The target is a Bacillota protein of the ribosomal L7Ae/L30e/S12e/Gadd45 family, and the sequence used here may be only one domain of it. The binder is a nanobody (VHH), numbered sequentially along its chain rather than by an antibody scheme. All structures and binding outcomes below were computed, and none was measured in a laboratory.

Target sequence: MNKLISNLHMCIKARKIVSGESLLFQIRNQKVFLVLLAKDMGLTSKKKIMDKCQTYQIPFYSPFHRQQLEEIFKKQIVAVGINDKNLAKKLIENIKEGSGVYEEKNETKS

Starting nanobody: QVQLQESGGGLVQAGGSLRLSCAASGSSSPIDMAGWYRQAPGKQREFVAISFRTYTDYAGSVKGRFTISRDNAKNTVYLQMNSLEPEDTAVYYCNVDIDNRDYWGQGTQVTVSA

A model of the two together, with the target as the first chain:
């Protein structure tokens, strides 16, 4: 969780965040490499974004509630896109680490 | 015209289970996206679970204990609630999207006694 938030702050500082009215447009134009959606955003709005993500094969996750997103981004926000491929990859790794914290080791087969 | 019928709530002891149901009628269109929300007395309504096609997601507080599922033939969404705790006590609301329109159930009370 701390790594995820830290890397999101890095995305904010690097201006690699897309949000608001332009988000769907930039997803359609394949300029977005990861979408984060608030767990508790309205269903119709969430569906609209998820449909576009599926159509254009953009990964999406909901690691945060609305309040958490608003605290991280310092504004009213329910959905954000990451328009940097490398930063998006790091964030996805952090999200999967958080959901898969189970002490399972990588098995190197000999 | 679309109507949601919620059922399955009630009183249960801690550690018990309940299954909530939310059936949509009055539309020939299927439920597209479905979710469950809850509101405890004096608190804001909070997200519990969502289902969209093969995608599901849960609030951290219920993950591993609650399971959202669907029966598309019956146009019904379910919430299986296991290992219930007193903190799960709330009015549970189903919320569905049908033809890009948002519908809410009336709510069903779930009370978990210690």
């Amino acid at each position: 969780m701390n790594k995820l938030i830290s890397n999101l702050h890095m995305c904010i500082k690097a201006r690699k965040i897309v949000s608001g009215e332009s988000l769907l447009f930039q997803i359609r134009n394949q300029k977005v490499f990861l979408v984060l959606l608030a767990k508790d955003m309205g269903l119709t709005s969430k569906k609209k974004i998820m449909d576009k993500c599926q159509t254009y094969q953009i990964p999406f996750y909901s690691p945060f509630h609305r309040q958490q997103l608003e605290e991280i981004f310092k504004k009213q926000i329910v959905a954000v896109g990451i328009n940097d491929k490398n930063l998006a990859k790091k964030l996805i790794e952090n999200i999967k680490e958080g959901s898969g914290v189970y002490e399972e080791k990588n098995e190197t087969k000999s | 015209q679309v109507q949601l019928q919620e059922s399955g709530g009630g009183l249960v002891q801690a550690g018990g289970s309940l299954r909530l149901s939310c059936a949509a009628s009055g539309s020939s269109s299927p439920i597209d996206m479905a979710g469950w929300y809850r509101q405890a007395p004096g608190k804001q309504r909070e997200f519990v679970a969502i289902s969209f096609r093969t995608y599901t997601d849960y609030a951290g507080s219920v993950k591993g204990r609650f399971t959202i599922s669907r029966d598309n033939a019956k146009n019904t969404v379910y919430l299986q609630m296991n290992s219930l705790e007193p903190e799960d006590t709330a009015v549970y609301y189903c919320n569905v999207d049908i033809d890009n329109r948002d519908y809410w159930g009336q709510g069903t009370q779930v009370t978990v006694s210690a």

The site centred on a target helix carrying L43, T44, K46, K47, M50, D51 and Q54, flanked by loop residues including K39, D40, F60, S62 and H65. It mixed hydrophobic side chains with lysines, which offer both a greasy stem and a charged tip. Each variant was made from the running best and compared with it.

## Variant 1: Y55F

Y55F, in CDR2, was predicted to impair binding. The tyrosine had packed against target M50 and F60, and with phenylalanine the model could not place the nanobody reliably, so there were no new contacts to read. The mutation removed only a hydroxyl, suggesting that a plain hydrophobic ring was not all this position needed.

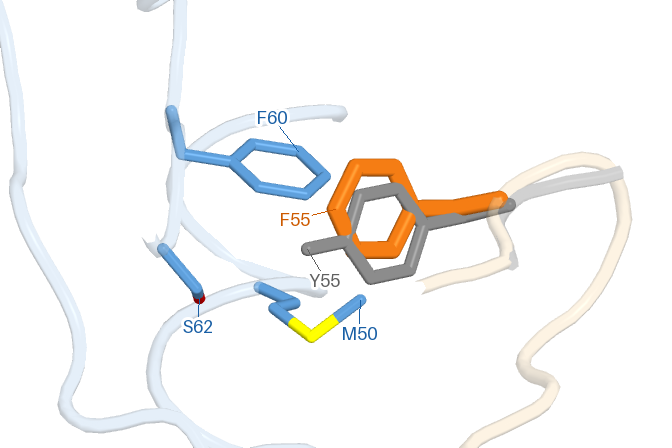
Y55F laid onto the earlier design's pose near target M50, F60 and S62, with the old side chain gray, the new one orange and target residues blue. In every panel, a dashed line is a polar contact in that particular model; some don't hold up in repeat predictions, and the text doesn't count them.

## Variant 2: F52Q

With F52Q, also in CDR2, predicted binding was weaker. The phenylalanine had rested on target K47 and M50, whereas the glutamine variant had no dependable pose. A flexible, polar amide was probably a poor substitute for a flat ring against a methionine and a lysine stem.

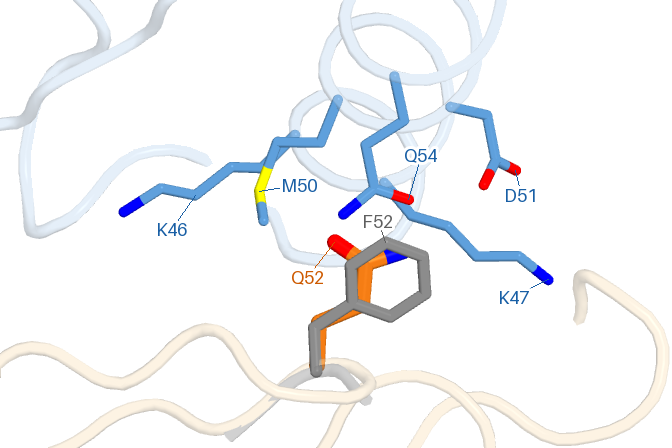
F52Q overlaid on the earlier pose, with target K47, M50, D51 and Q54.

## Variant 3: M33S+D57E+R101E

The combination M33S+D57E+R101E was computed to be unfavorable, and its placement was uncertain. In CDR1, M33 had packed against target L43, K46, K47 and M50, a span that serine is too short to cover. D57 in CDR2 had formed a salt bridge with target K39, while R101 in CDR3 had only grazed target T44. Lost packing was a plausible cause, but the three effects could not be separated.

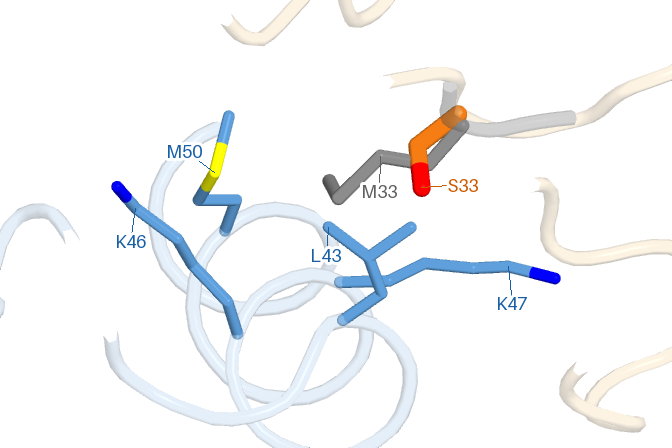
M33S superimposed on the earlier pose among target L43, K46, K47 and M50.

## Variant 4: I50Y

I50Y, in CDR2, made the nanobody less likely to bind, by the model. The isoleucine had sat against target L43 and K46, and no trustworthy arrangement emerged with tyrosine. The longer, rigid ring may have been too bulky for the space beside the helix.

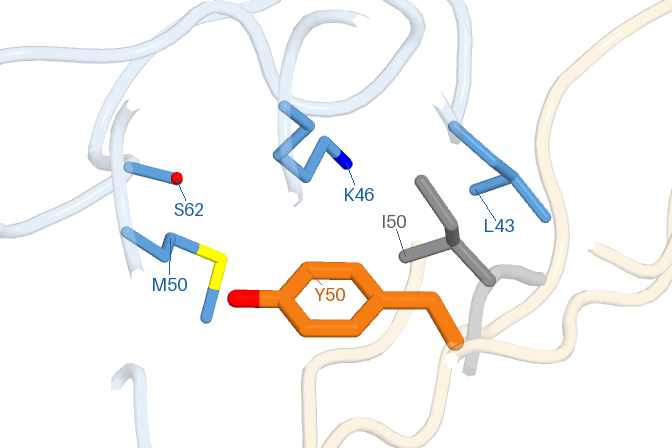
I50Y beside target L43, K46, M50 and S62.

## Variant 5: A34G

With A34G, in CDR1, the modelled interface improved greatly. The alanine had only brushed target L43, and glycine made no consistent contact. Elsewhere, binder M33 lost its packing on target M50, and binder I50 lost its packing on target K46.

These contacts did not explain the gain. Glycine allows backbone angles that other residues resist, so it may have let the loop settle more comfortably. A34G was carried forward in the new running best.

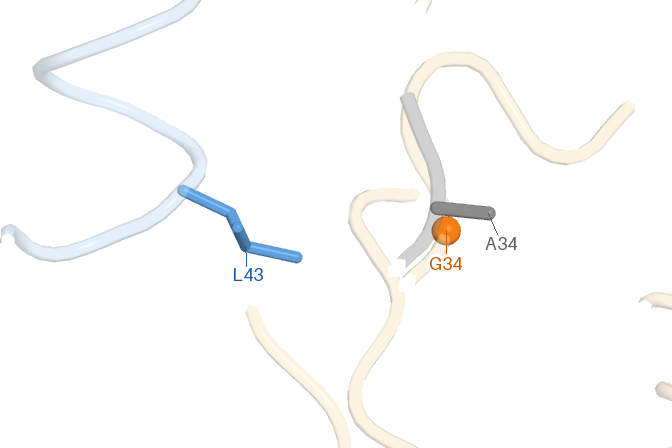
A34G near target L43.

## Variant 6: D32K

D32K, in CDR1, was predicted to impair binding severely. The aspartate had packed against target K47 and formed a salt bridge with it, and after the swap the model found no convincing pose. Reversing the charge probably turned attraction into repulsion, in a spot where binder D97 and N100 had also been holding that lysine.

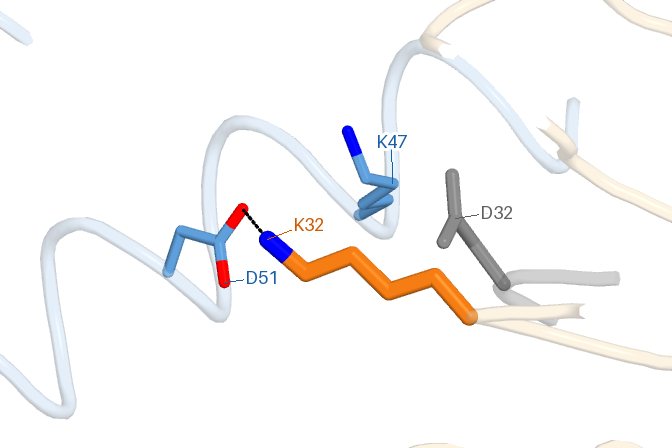
D32K with target K47 and D51.

## Variant 7: F52V

Predicted binding was much weaker with F52V. The CDR2 ring had still been lying across target K47 and M50, and the valine variant could not be positioned with confidence. Valine is hydrophobic but short. Together with the glutamine result, this suggested that the position needed a broad nonpolar surface with enough reach.

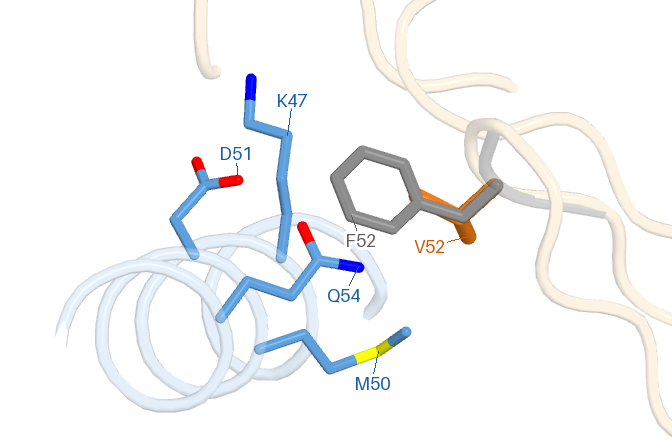
F52V placed on the earlier pose, facing target K47, M50, D51 and Q54.

## Variant 8: V96F

The modelled interface deteriorated sharply with V96F, in CDR3. The valine had made only marginal contact with target L43, yet phenylalanine left the complex without a reliable pose. So little contact could hardly account for the loss, and the large ring may instead have crowded its neighbours or displaced CDR3.

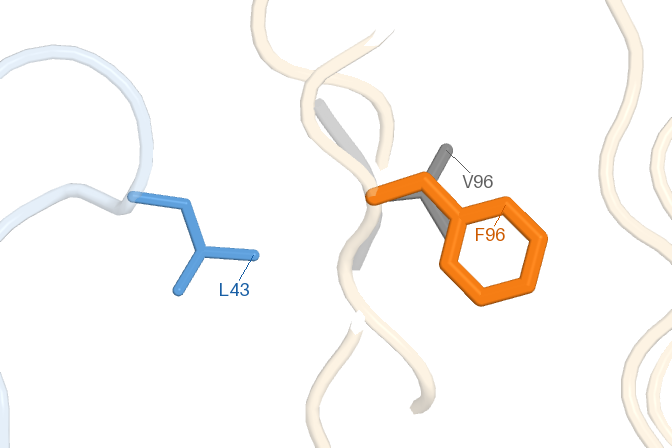
V96F close to target L43.

## Variant 9: D102Y

D102Y, further along CDR3, was computed to be strongly unfavorable. The aspartate had made a hydrogen bond to target T44, while the tyrosine variant's placement was unresolved. The first turn of a helix exposes backbone NH groups that welcome a carboxylate, and a bulky neutral ring probably suited that setting poorly.

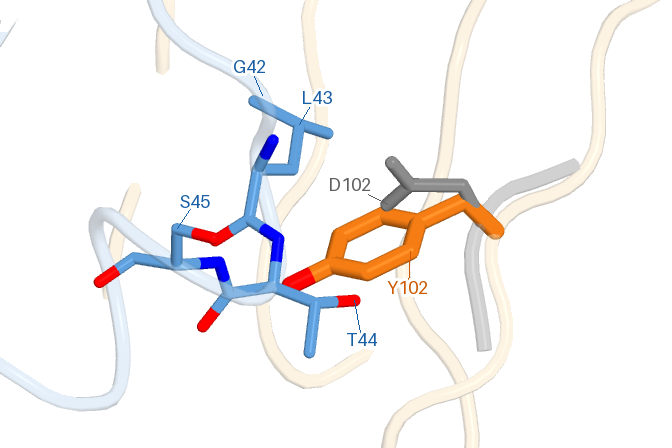
D102Y overlaid on the earlier pose beside target G42, L43, T44 and S45.

## Variant 10: Y55S+D57N+N100Q

Y55S+D57N+N100Q left the nanobody far less likely to bind, by the model, and gave no credible pose. In the running best, Y55 had packed on target M50 and F60 and also made a hydrogen bond to S62. D57 had paired with target K39, and N100 in CDR3 had hydrogen-bonded to target K47. The mutations removed a ring, neutralized a charge and lengthened an amide side chain, and any of these could have contributed.

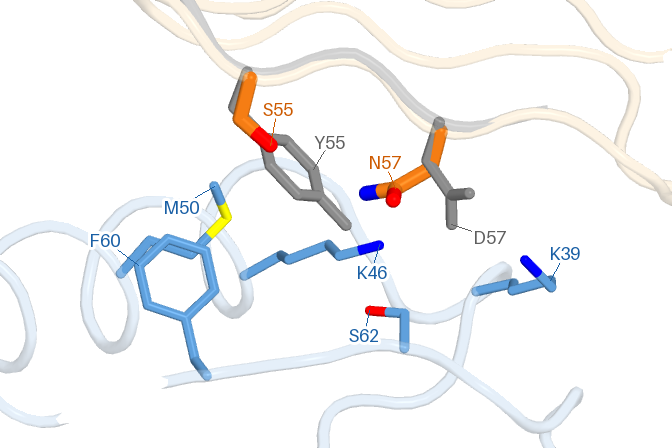
Y55S and D57N laid onto the earlier pose, with target K39, K46, M50, F60 and S62.

## Variant 11: Y58V

With Y58V, in CDR2, predicted binding was far weaker. The tyrosine had formed a backbone hydrogen bond to target K39, whereas valine scarcely touched that residue. Valine has the same backbone groups, so the effect was probably indirect. A side chain can help hold its own main chain where a partner can reach it.

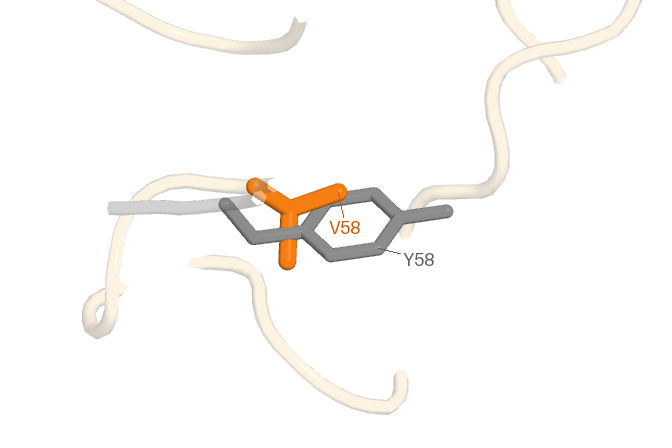
Y58V, with no target residue close enough to be drawn.

## Variant 12: D32E+F52P+Y55T

D32E+F52P+Y55T was predicted to impair binding heavily, and the model settled on no clear arrangement. D32 had paired with target K47, F52 had covered K47 and M50, and Y55 had contacted M50, F60 and S62. Glutamate kept the charge, but both rings over target M50 were removed, and proline may have distorted CDR2. The loss fitted the earlier results at binder positions 52 and 55, though it said little about D32E alone.

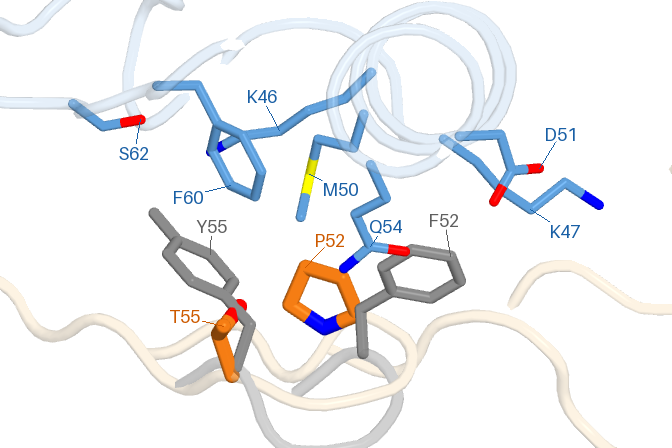
F52P and Y55T superimposed on the earlier pose, near target K47, M50, F60 and S62.

## Variant 13: D102E

D102E was computed to be favorable. In place of the aspartate's hydrogen bond to target T44, the glutamate bonded to the backbone of target L43 and packed against that residue. Binder D97 gained packing on L43 as well.

Unlike tyrosine, glutamate kept the carboxylate, and its extra methylene seemed to give it the reach to cap the start of the helix. D102E joined A34G in the running best.

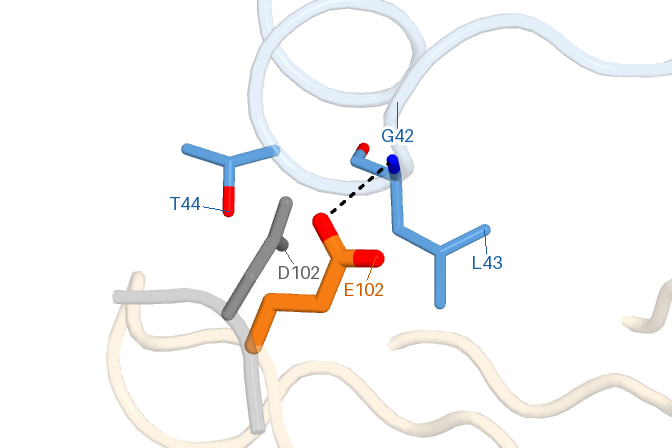
D102E next to target G42, L43 and T44.

## Variant 14: T54L+N95M+V96H

The modelled interface deteriorated markedly with T54L+N95M+V96H, and no pose could be trusted. T54 in CDR2 had only skimmed target S110. In CDR3, N95 had packed on target L43, and V96 had lightly touched it. All three replacements were larger, and histidine put a ring at position 96 again, so crowding was possible, but no one mutation could be blamed.

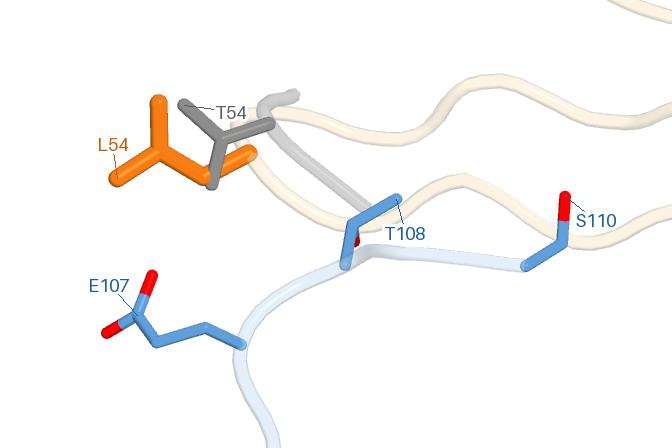
T54L near target E107, T108 and S110.

## Variant 15: D57E

On its own, D57E made the nanobody much less likely to bind, by the model. The aspartate's salt bridge to target K39 gave way to a salt bridge with K46 and a hydrogen bond to S62. Binder I50 shifted its packing from target L43 to K46, framework Y37 lost its packing on target D40, and Y58 lost its backbone hydrogen bond to K39.

The longer side chain found new partners, apparently at the cost of the grip on the target's K39–D40 loop. The same aspartate-to-glutamate swap had been predicted to help at position 102, a reminder that geometry matters along with charge.

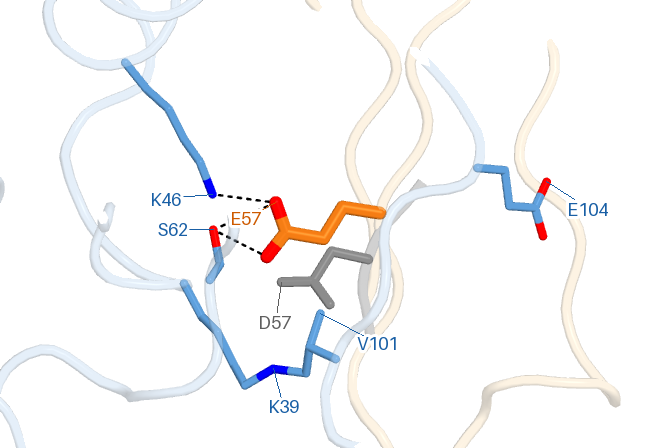
D57E with target K39, K46 and S62.

## Variant 16: Y55W+T56R+V96S

With Y55W+T56R+V96S, predicted binding was stronger. Tryptophan kept the tyrosine's packing on target M50 and F60, added K46, and packed on S62 instead of hydrogen-bonding to it. CDR2 position 56 made no lasting target contact as either threonine or arginine, and S96 grazed target L43 much as valine had. Binder I50 lost its packing on L43.

The broader ring was the most visible explanation, and its extra surface may have offset the missing hydroxyl in a way phenylalanine could not. No variant tested Y55W alone, however, so the gain belonged to the set. All three mutations were carried forward.

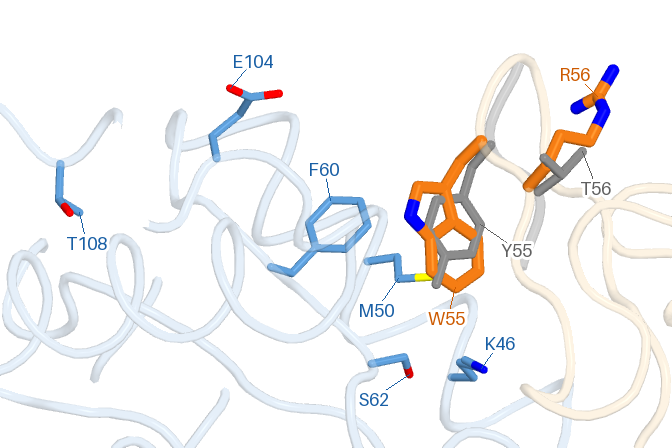
Y55W and T56R with target K46, M50, F60, S62, E104 and T108.

## The overall best design

The best design carried A34G+Y55W+T56R+V96S+D102E. Its predicted binding was far stronger than that of the starting nanobody, and the model was confident in its interface.

Final nanobody: QVQLQESGGGLVQAGGSLRLSCAASGSSSPIDMGGWYRQAPGKQREFVAISFRTWRDYAGSVKGRFTISRDNAKNTVYLQMNSLEPEDTAVYYCNSDIDNREYWGQGTQVTVSA

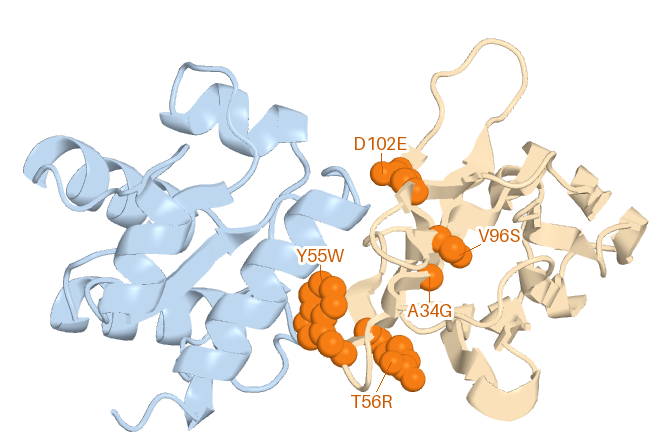
The whole final complex, with the target pale blue, the binder pale orange and the side chains that differ from the start shown as orange spheres.

## What this target wants from a binder

The predictions favored broad hydrophobic cover along the target helix. Binder M33 lay on target L43, K46 and K47, F52 on K47 and M50, and W55 on K46, M50, F60 and S62. Position 52 did best with its phenylalanine, and position 55 with tyrosine or, alongside two other mutations, tryptophan.

Around that core, the model preferred charges of the right sign and reach. Binder D32 and D97, helped by N100, held target K47, while R53 engaged target D51 and Q54. A short aspartate suited position 57, opposite target K39, and a longer glutamate suited position 102, at the backbone of target L43. Binder Y58 and framework Y37 and F47 secured the target loops at K39, D40 and H65, and N95 added packing on L43.

Glycine was favored at binder position 34 despite making no steady contact. The predictions argued against a positive charge at 32, smaller side chains at 52 and 55, bulky rings at 50, 96 and 102, and changes at 57 or 58 that loosened the hold on target K39.